# An antibody Fv against an Escherichia helix-turn-helix protein

Our target is a helix-turn-helix domain-containing protein from Escherichia: MKFVTVLLPEYNIEVCLPIKINLTVAEMVILELLLQGKDVSEIATYRQKSPKTISSQKLQLYKKLGIKNDILFWREVILRYNIMISCLPKANITNNIF

Our starting binder is an antibody Fv: VH: QVQLQESGPGLVKPSETLSLTCTVSGFIIIFFNFHWVRQAPGKGLEWLGVINDDGTTKYNTPFTSRLTISVDTSKNQFSLKLSSVTAADTAVYYCARELINEFGHWGQGTLVTVSS VL: EIVLTQSPDFQSVTPKEKVTITCRASQSVDESLHWYQQKPDQSPKLLIKHITIRESGIPSRFSGSGSGTDFTLTINSLEAEDAATYYCQQSDEYPWTFGQGTKLEIK

Let's get our bearings. Part of the site is made of strands, which carry target Phe3, Thr5, Glu14, Cys16 and Met84. Another part is helical, with Met28, Val29, Glu32, Tyr46 and Arg47, and runs into a loop at Gln48 and Lys49. VH covers the strands and reaches the helices, while VL meets the helices and that loop.

I label binder residues VH or VL and number them sequentially along each chain. Nothing here comes from an experiment: every structure and every outcome is computed. Each trial is compared with the template, meaning the best design so far.

## The helical surface and target Glu14

We begin in CDR-L2 with VL p.Ile53Leu, where the isoleucine rests against target Tyr46 and Arg47. Computed binding is essentially unchanged, and the template stays. Leucine keeps both neighbours and also reaches target Leu33, so either hydrophobic shape seems to fit.

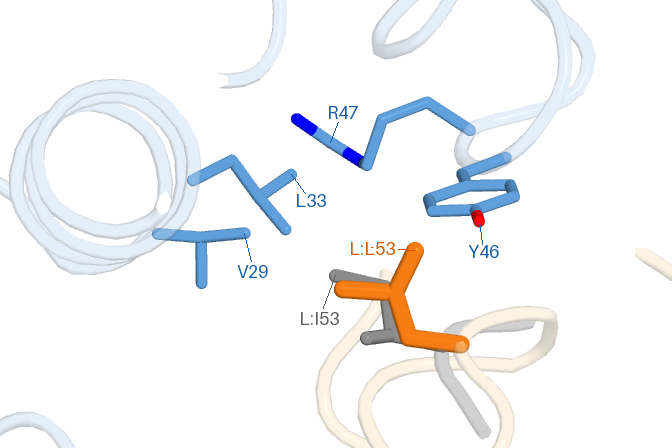
VL p.Ile53Leu, with the old side chain in gray, the new one in orange, and target Val29, Leu33, Tyr46 and Arg47 in blue. Each close-up shows one of several predicted models, with close polar atoms joined by dashes; the discussion ignores those that don't recur across predictions.

Trial 2 takes us to CDR-H3 with VH p.Arg97Ser. The arginine forms a salt bridge with target Glu14. This variant is predicted to bind far worse. It has no reliable pose to inspect, but a short, neutral serine presumably cannot replace that charge pair.

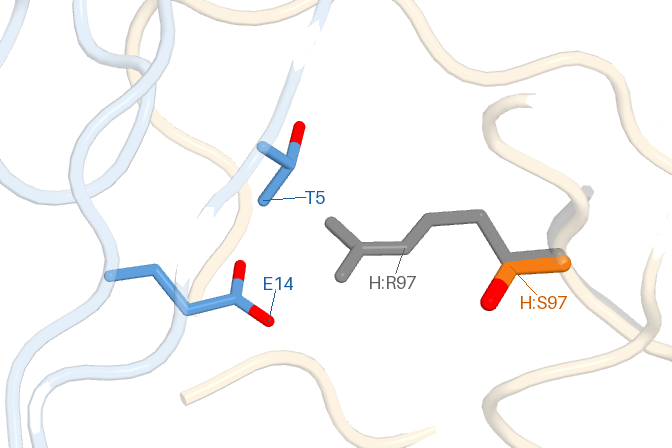
VH p.Arg97Ser, overlaid on the template's pose, near target Thr5 and Glu14.

Trial 3, VH p.Arg97Trp, exchanges the same partner of Glu14 for a large aromatic residue. Computed binding goes down sharply, again without a trustworthy pose. Bulk apparently is no substitute for arginine's flexible reach and positive charge.

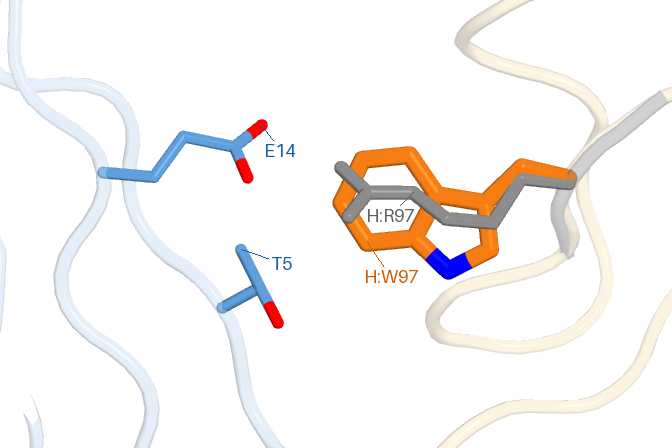
VH p.Arg97Trp, overlaid on the template's pose, near target Thr5 and Glu14.

Trial 4 combines VH p.Arg97Gln, at that salt bridge, with VH p.Phe31Ile in CDR-H1, where the ring lies against target Phe3, Met84, Cys87 and Pro89. Together they are predicted to impair binding severely, and the pose is uncertain. We cannot separate the replacements, but the preceding trials make the missing arginine the likelier cause. The template keeps both original residues.

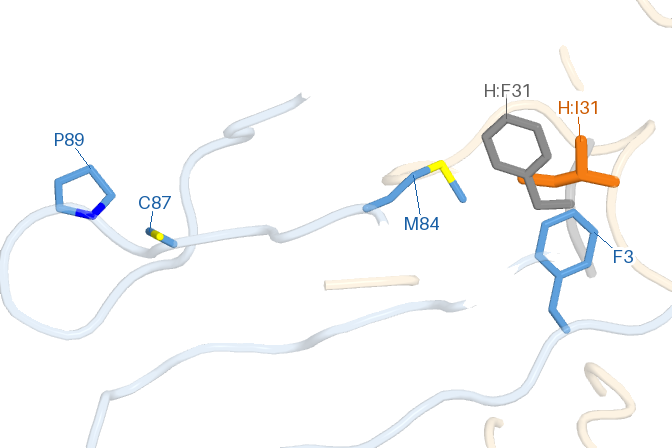
VH p.Phe31Ile among target Phe3, Met84, Cys87 and Pro89.

## The strands and the helix at target Glu32

In trial 5, VH p.Phe31Ser alone takes that ring away from the hydrophobic patch around target Phe3. Predicted binding holds about level, so the template stands. Serine touches only Phe3, which suggests that the ring's wider contacts add little in this design.

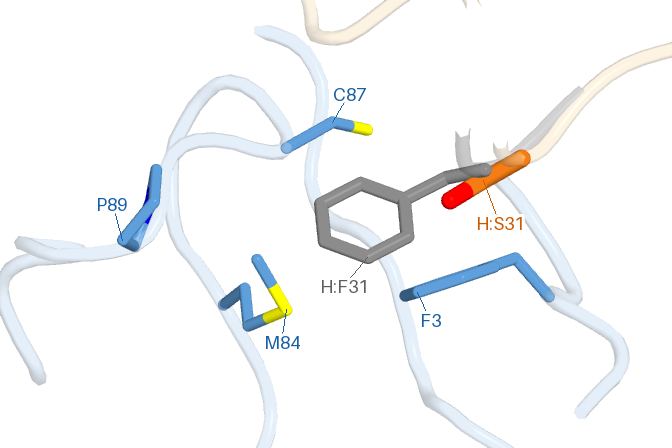
VH p.Phe31Ser among target Phe3, Met84, Cys87 and Pro89.

Trial 6 pairs VH p.Ile100Leu with VL p.Lys49Asp. The CDR-H3 isoleucine sits on target Met28, Val29 and Glu32, and the framework lysine makes a salt bridge with that same glutamate. The pair is predicted to bind much worse and is dropped. No dependable pose emerges. Aspartate would put negative charge beside negative charge, a plausible cause, although leucine's different branching may also matter.

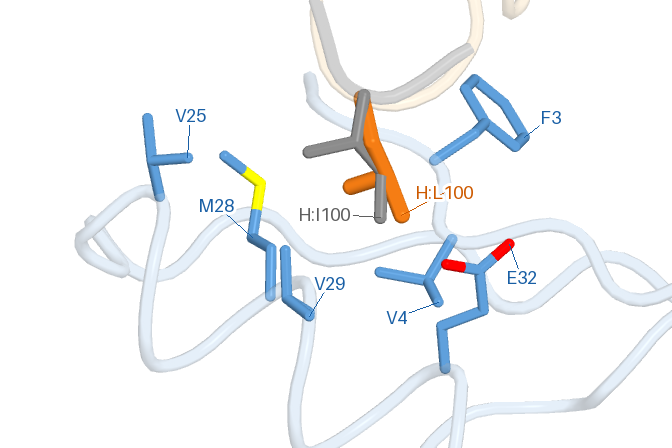
VH p.Ile100Leu, overlaid on the template's pose, with target residues including Met28, Val29 and Glu32.

Trial 7 is VH p.Leu99Gln, at a CDR-H3 leucine that leans on target Thr5. The replacement is predicted to improve binding, and this variant becomes the template. Yet glutamine only grazes Thr5, and VH Phe31 loses touch with target Met84, so the contacts don't explain the gain. Perhaps a polar residue is more comfortable beside this strand.

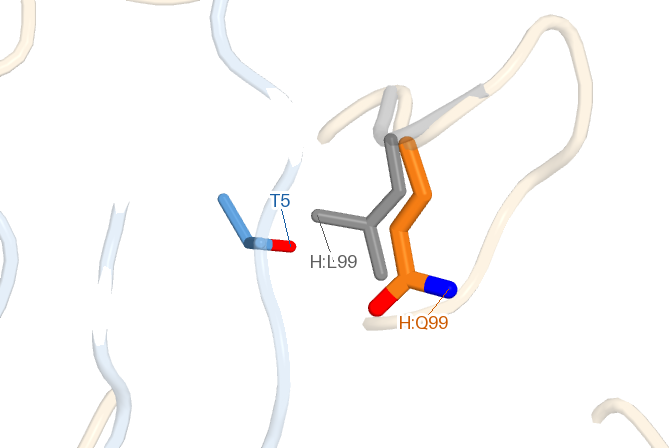
VH p.Leu99Gln beside target Thr5.

Next door, trial 8 makes VH p.Ile100Val, trimming a carbon from the side chain that lies across target Met28, Val29 and Glu32. Computed binding goes down, so isoleucine stays. Valine holds on to Met28 alone. The reduced coverage of the helix probably outweighs a new hydrogen bond from VH His105 to target Glu14.

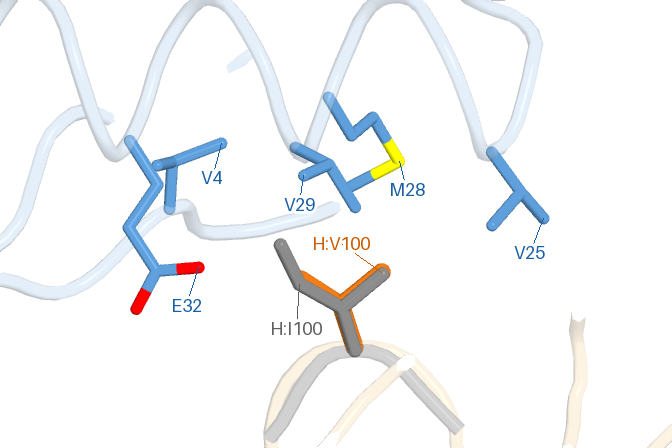
VH p.Ile100Val with target Val4, Val25, Met28, Val29 and Glu32.

## The VL charges and the strand at target Thr5

Trial 9 brings in CDR-L1 with VL p.Glu31Asn. The glutamate forms salt bridges with target Arg47 and Lys49. The variant is predicted to bind worse, and we leave it behind. Asparagine, shorter and uncharged, hardly reaches either partner. Elsewhere, VH Phe27 meets target Cys87, VH Asp53 hydrogen-bonds to the backbone of target Met1, and VH Ile28 leaves target Leu88. Those shifts seem not to repay the lost charge pairing.

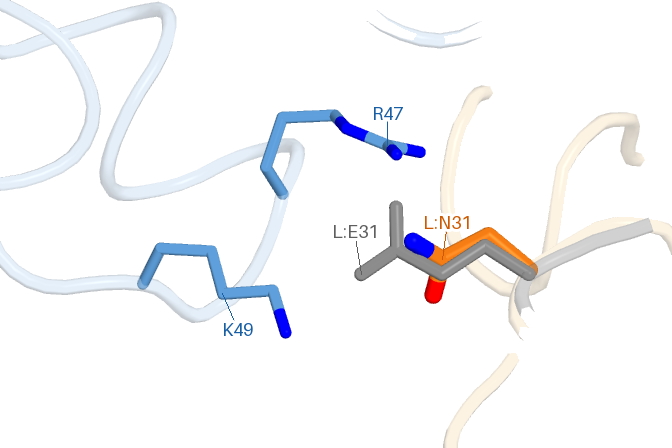
VL p.Glu31Asn facing target Arg47 and Lys49.

Trial 10 joins VH p.Ile30Ser to VH p.Gln99Asn. The CDR-H1 isoleucine has no lasting contact with the target, and the glutamine just brushes target Thr5. Computed binding goes up, and both replacements enter the template. VH Asn99 hydrogen-bonds to the backbone of Thr5, VH Ser30 has no regular partner, and VH Phe31 regains target Met84. The shorter amide may suit the strand, but the serine could also help indirectly, so neither gets sole credit.

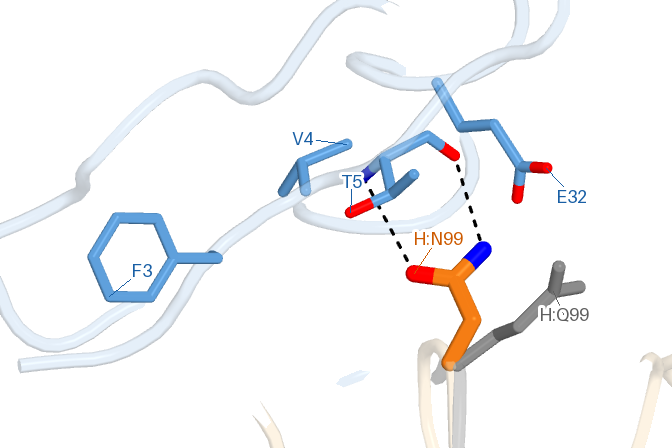
VH p.Gln99Asn with target Phe3, Val4, Thr5 and Glu32.

In trial 11 we have VL p.Lys49His and VL p.Arg54Met. The lysine pairs with target Glu32, while the CDR-L2 arginine skims target Tyr46. This combination is predicted to impair binding and is not kept. Histidine scarcely meets Glu32, and methionine makes no stable contact, though VH Phe32 picks up target Cys87. Since histidine is mostly neutral, I suspect the lost salt bridge, but the replacements aren't tested apart.

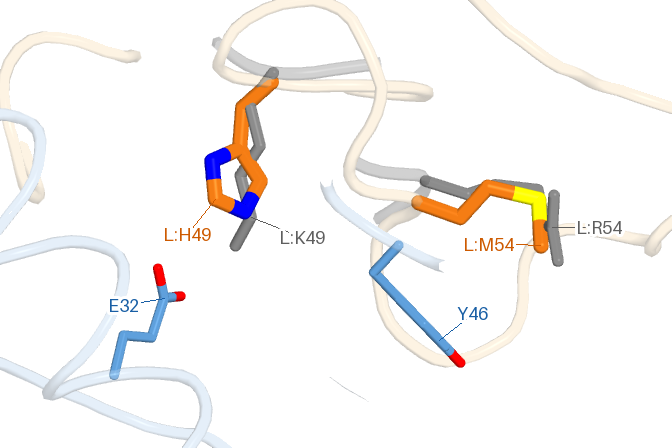
VL p.Lys49His and VL p.Arg54Met near target Glu32 and Tyr46.

Trial 12 couples VH p.Asn99Gln with VH p.Gly104Ala, both in CDR-H3. The asparagine bonds to the backbone of target Thr5, and the glycine has no consistent contact. Computed binding barely moves, leaving the template as it is. Glutamine now hydrogen-bonds to Thr5, and alanine finds no steady partner. Either amide seems workable here, which cautions us against crediting trial 10 to asparagine alone.

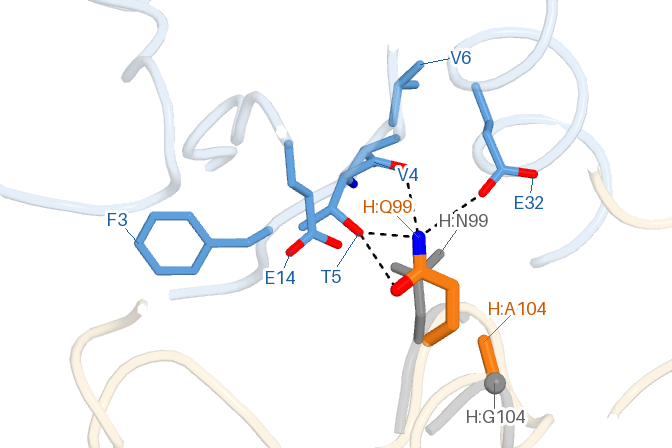
VH p.Asn99Gln and VH p.Gly104Ala with target residues including Thr5 and Glu14.

## The VH loops around the target's N-terminal strand

Trial 13 makes VH p.Phe31Asp and VH p.Asp53Arg. The ring currently touches target Phe3 and Met84, and the CDR-H2 aspartate only just reaches target Met1. The result is predicted to bind worse, so neither replacement is retained. VH Arg53 lies against Met1 and hydrogen-bonds to its backbone, while VH Asp31 keeps only Phe3. VL Glu55 also ends up near target Glu32. That repulsion, or a carboxylate beside a hydrophobic patch, could account for the loss, though arginine may share the blame.

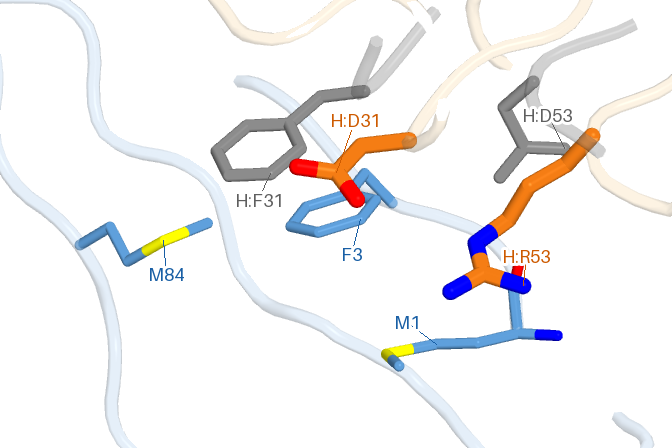
VH p.Phe31Asp and VH p.Asp53Arg with target Met1, Phe3 and Met84.

For trial 14, take VH p.Asn99Ile with VH p.Ile100Val. The old residues supply, respectively, the hydrogen bond to target Thr5's backbone and the cover over target Met28, Val29 and Glu32. Computed binding goes down steeply, and the template is unchanged. VH Ile99 touches Thr5 without that bond, and valine again reaches only Met28. Valine alone costs less on an earlier template, so losing the amide probably adds to the damage.

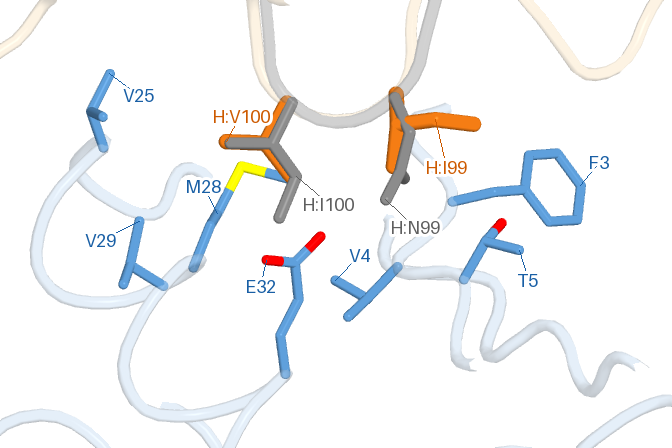
VH p.Asn99Ile and VH p.Ile100Val with target residues including Thr5, Met28, Val29 and Glu32.

Trial 15 offers VH p.Phe31Arg and VH p.Asp53Asn, replacing the ring on target Phe3 and Met84 and the aspartate at the fringe of target Met1. Predicted binding is about the same, and we keep the template. Arginine preserves the ring's contacts, plausibly through its long aliphatic stem, and asparagine hydrogen-bonds to the Met1 backbone. Both replacements might be neutral, or their effects might cancel.

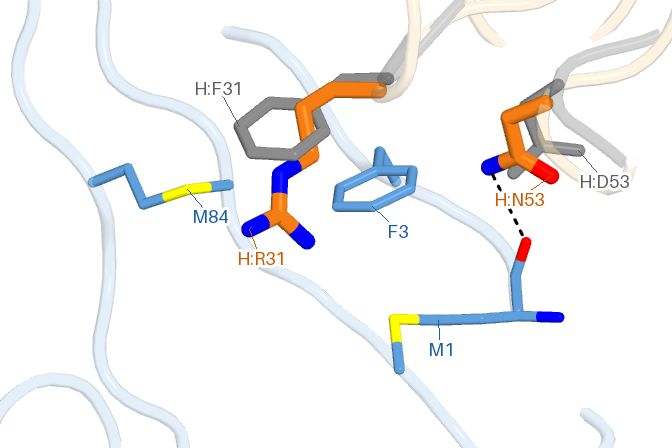
VH p.Phe31Arg and VH p.Asp53Asn with target Met1, Phe3 and Met84.

Trial 16 is VH p.Asp53Asn by itself, again at the aspartate that grazes target Met1. This variant is predicted to bind better and becomes the template. Asparagine bonds to the Met1 backbone, VH Phe31 and Phe32 both gain target Cys16, and VL Ile53 loses a contact with target Leu33. An amide can donate a hydrogen bond where a carboxylate cannot, which may explain the benefit. It also suggests that VH Arg31 offsets this gain in trial 15.

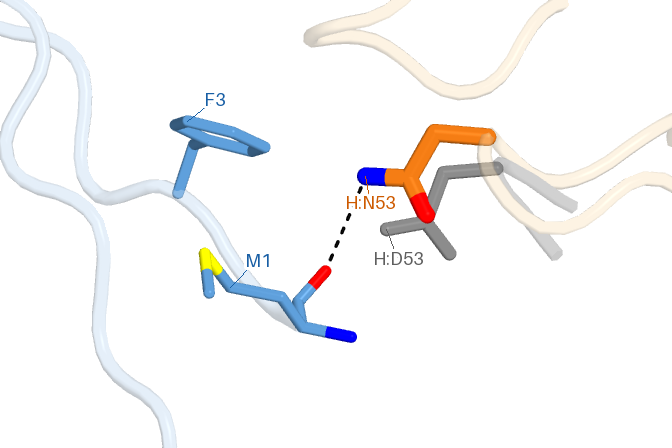
VH p.Asp53Asn beside target Met1 and Phe3.

## The whole interface

That template is the best design of the series: VH: QVQLQESGPGLVKPSETLSLTCTVSGFIISFFNFHWVRQAPGKGLEWLGVINNDGTTKYNTPFTSRLTISVDTSKNQFSLKLSSVTAADTAVYYCARENINEFGHWGQGTLVTVSS VL: EIVLTQSPDFQSVTPKEKVTITCRASQSVDESLHWYQQKPDQSPKLLIKHITIRESGIPSRFSGSGSGTDFTLTINSLEAEDAATYYCQQSDEYPWTFGQGTKLEIK

Relative to the start, it carries VH p.Ile30Ser, VH p.Asp53Asn and VH p.Leu99Asn, with VL unchanged. It is predicted to bind far better than the starting design, with moderate confidence in the modelled interface.

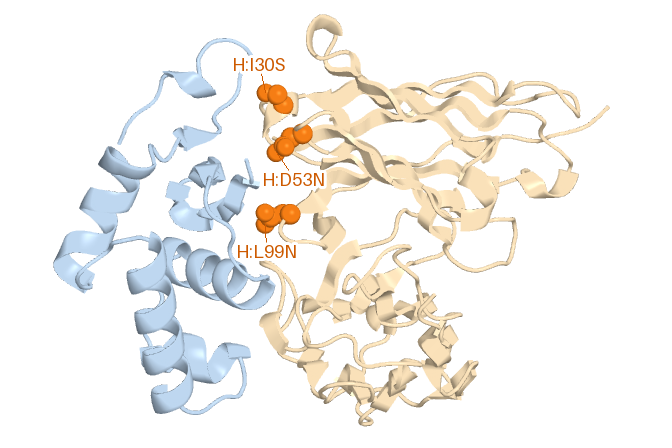
The final complex, with the target in pale blue, the binder in pale orange, and side chains that differ from the start as orange spheres.

So what does this target want? The predictions favor complementary charges: VH Arg97 for target Glu14, VL Glu31 for target Arg47 and Lys49, and, judging from paired replacements, VL Lys49 for target Glu32. On the helices they favor hydrophobic cover, with isoleucine at VH 100 and either isoleucine or leucine at VL 53.

Near the target's N-terminus they favor neutral amides: asparagine at VH 53 for Met1, and asparagine or glutamine at VH 99 for Thr5. VH 31 accepts phenylalanine or serine, though charge there looks less welcome.

For predicted binding, then, avoid neutralizing or reversing the salt-bridge charges, shortening VH Ile100, or putting an aliphatic side chain at VH 99.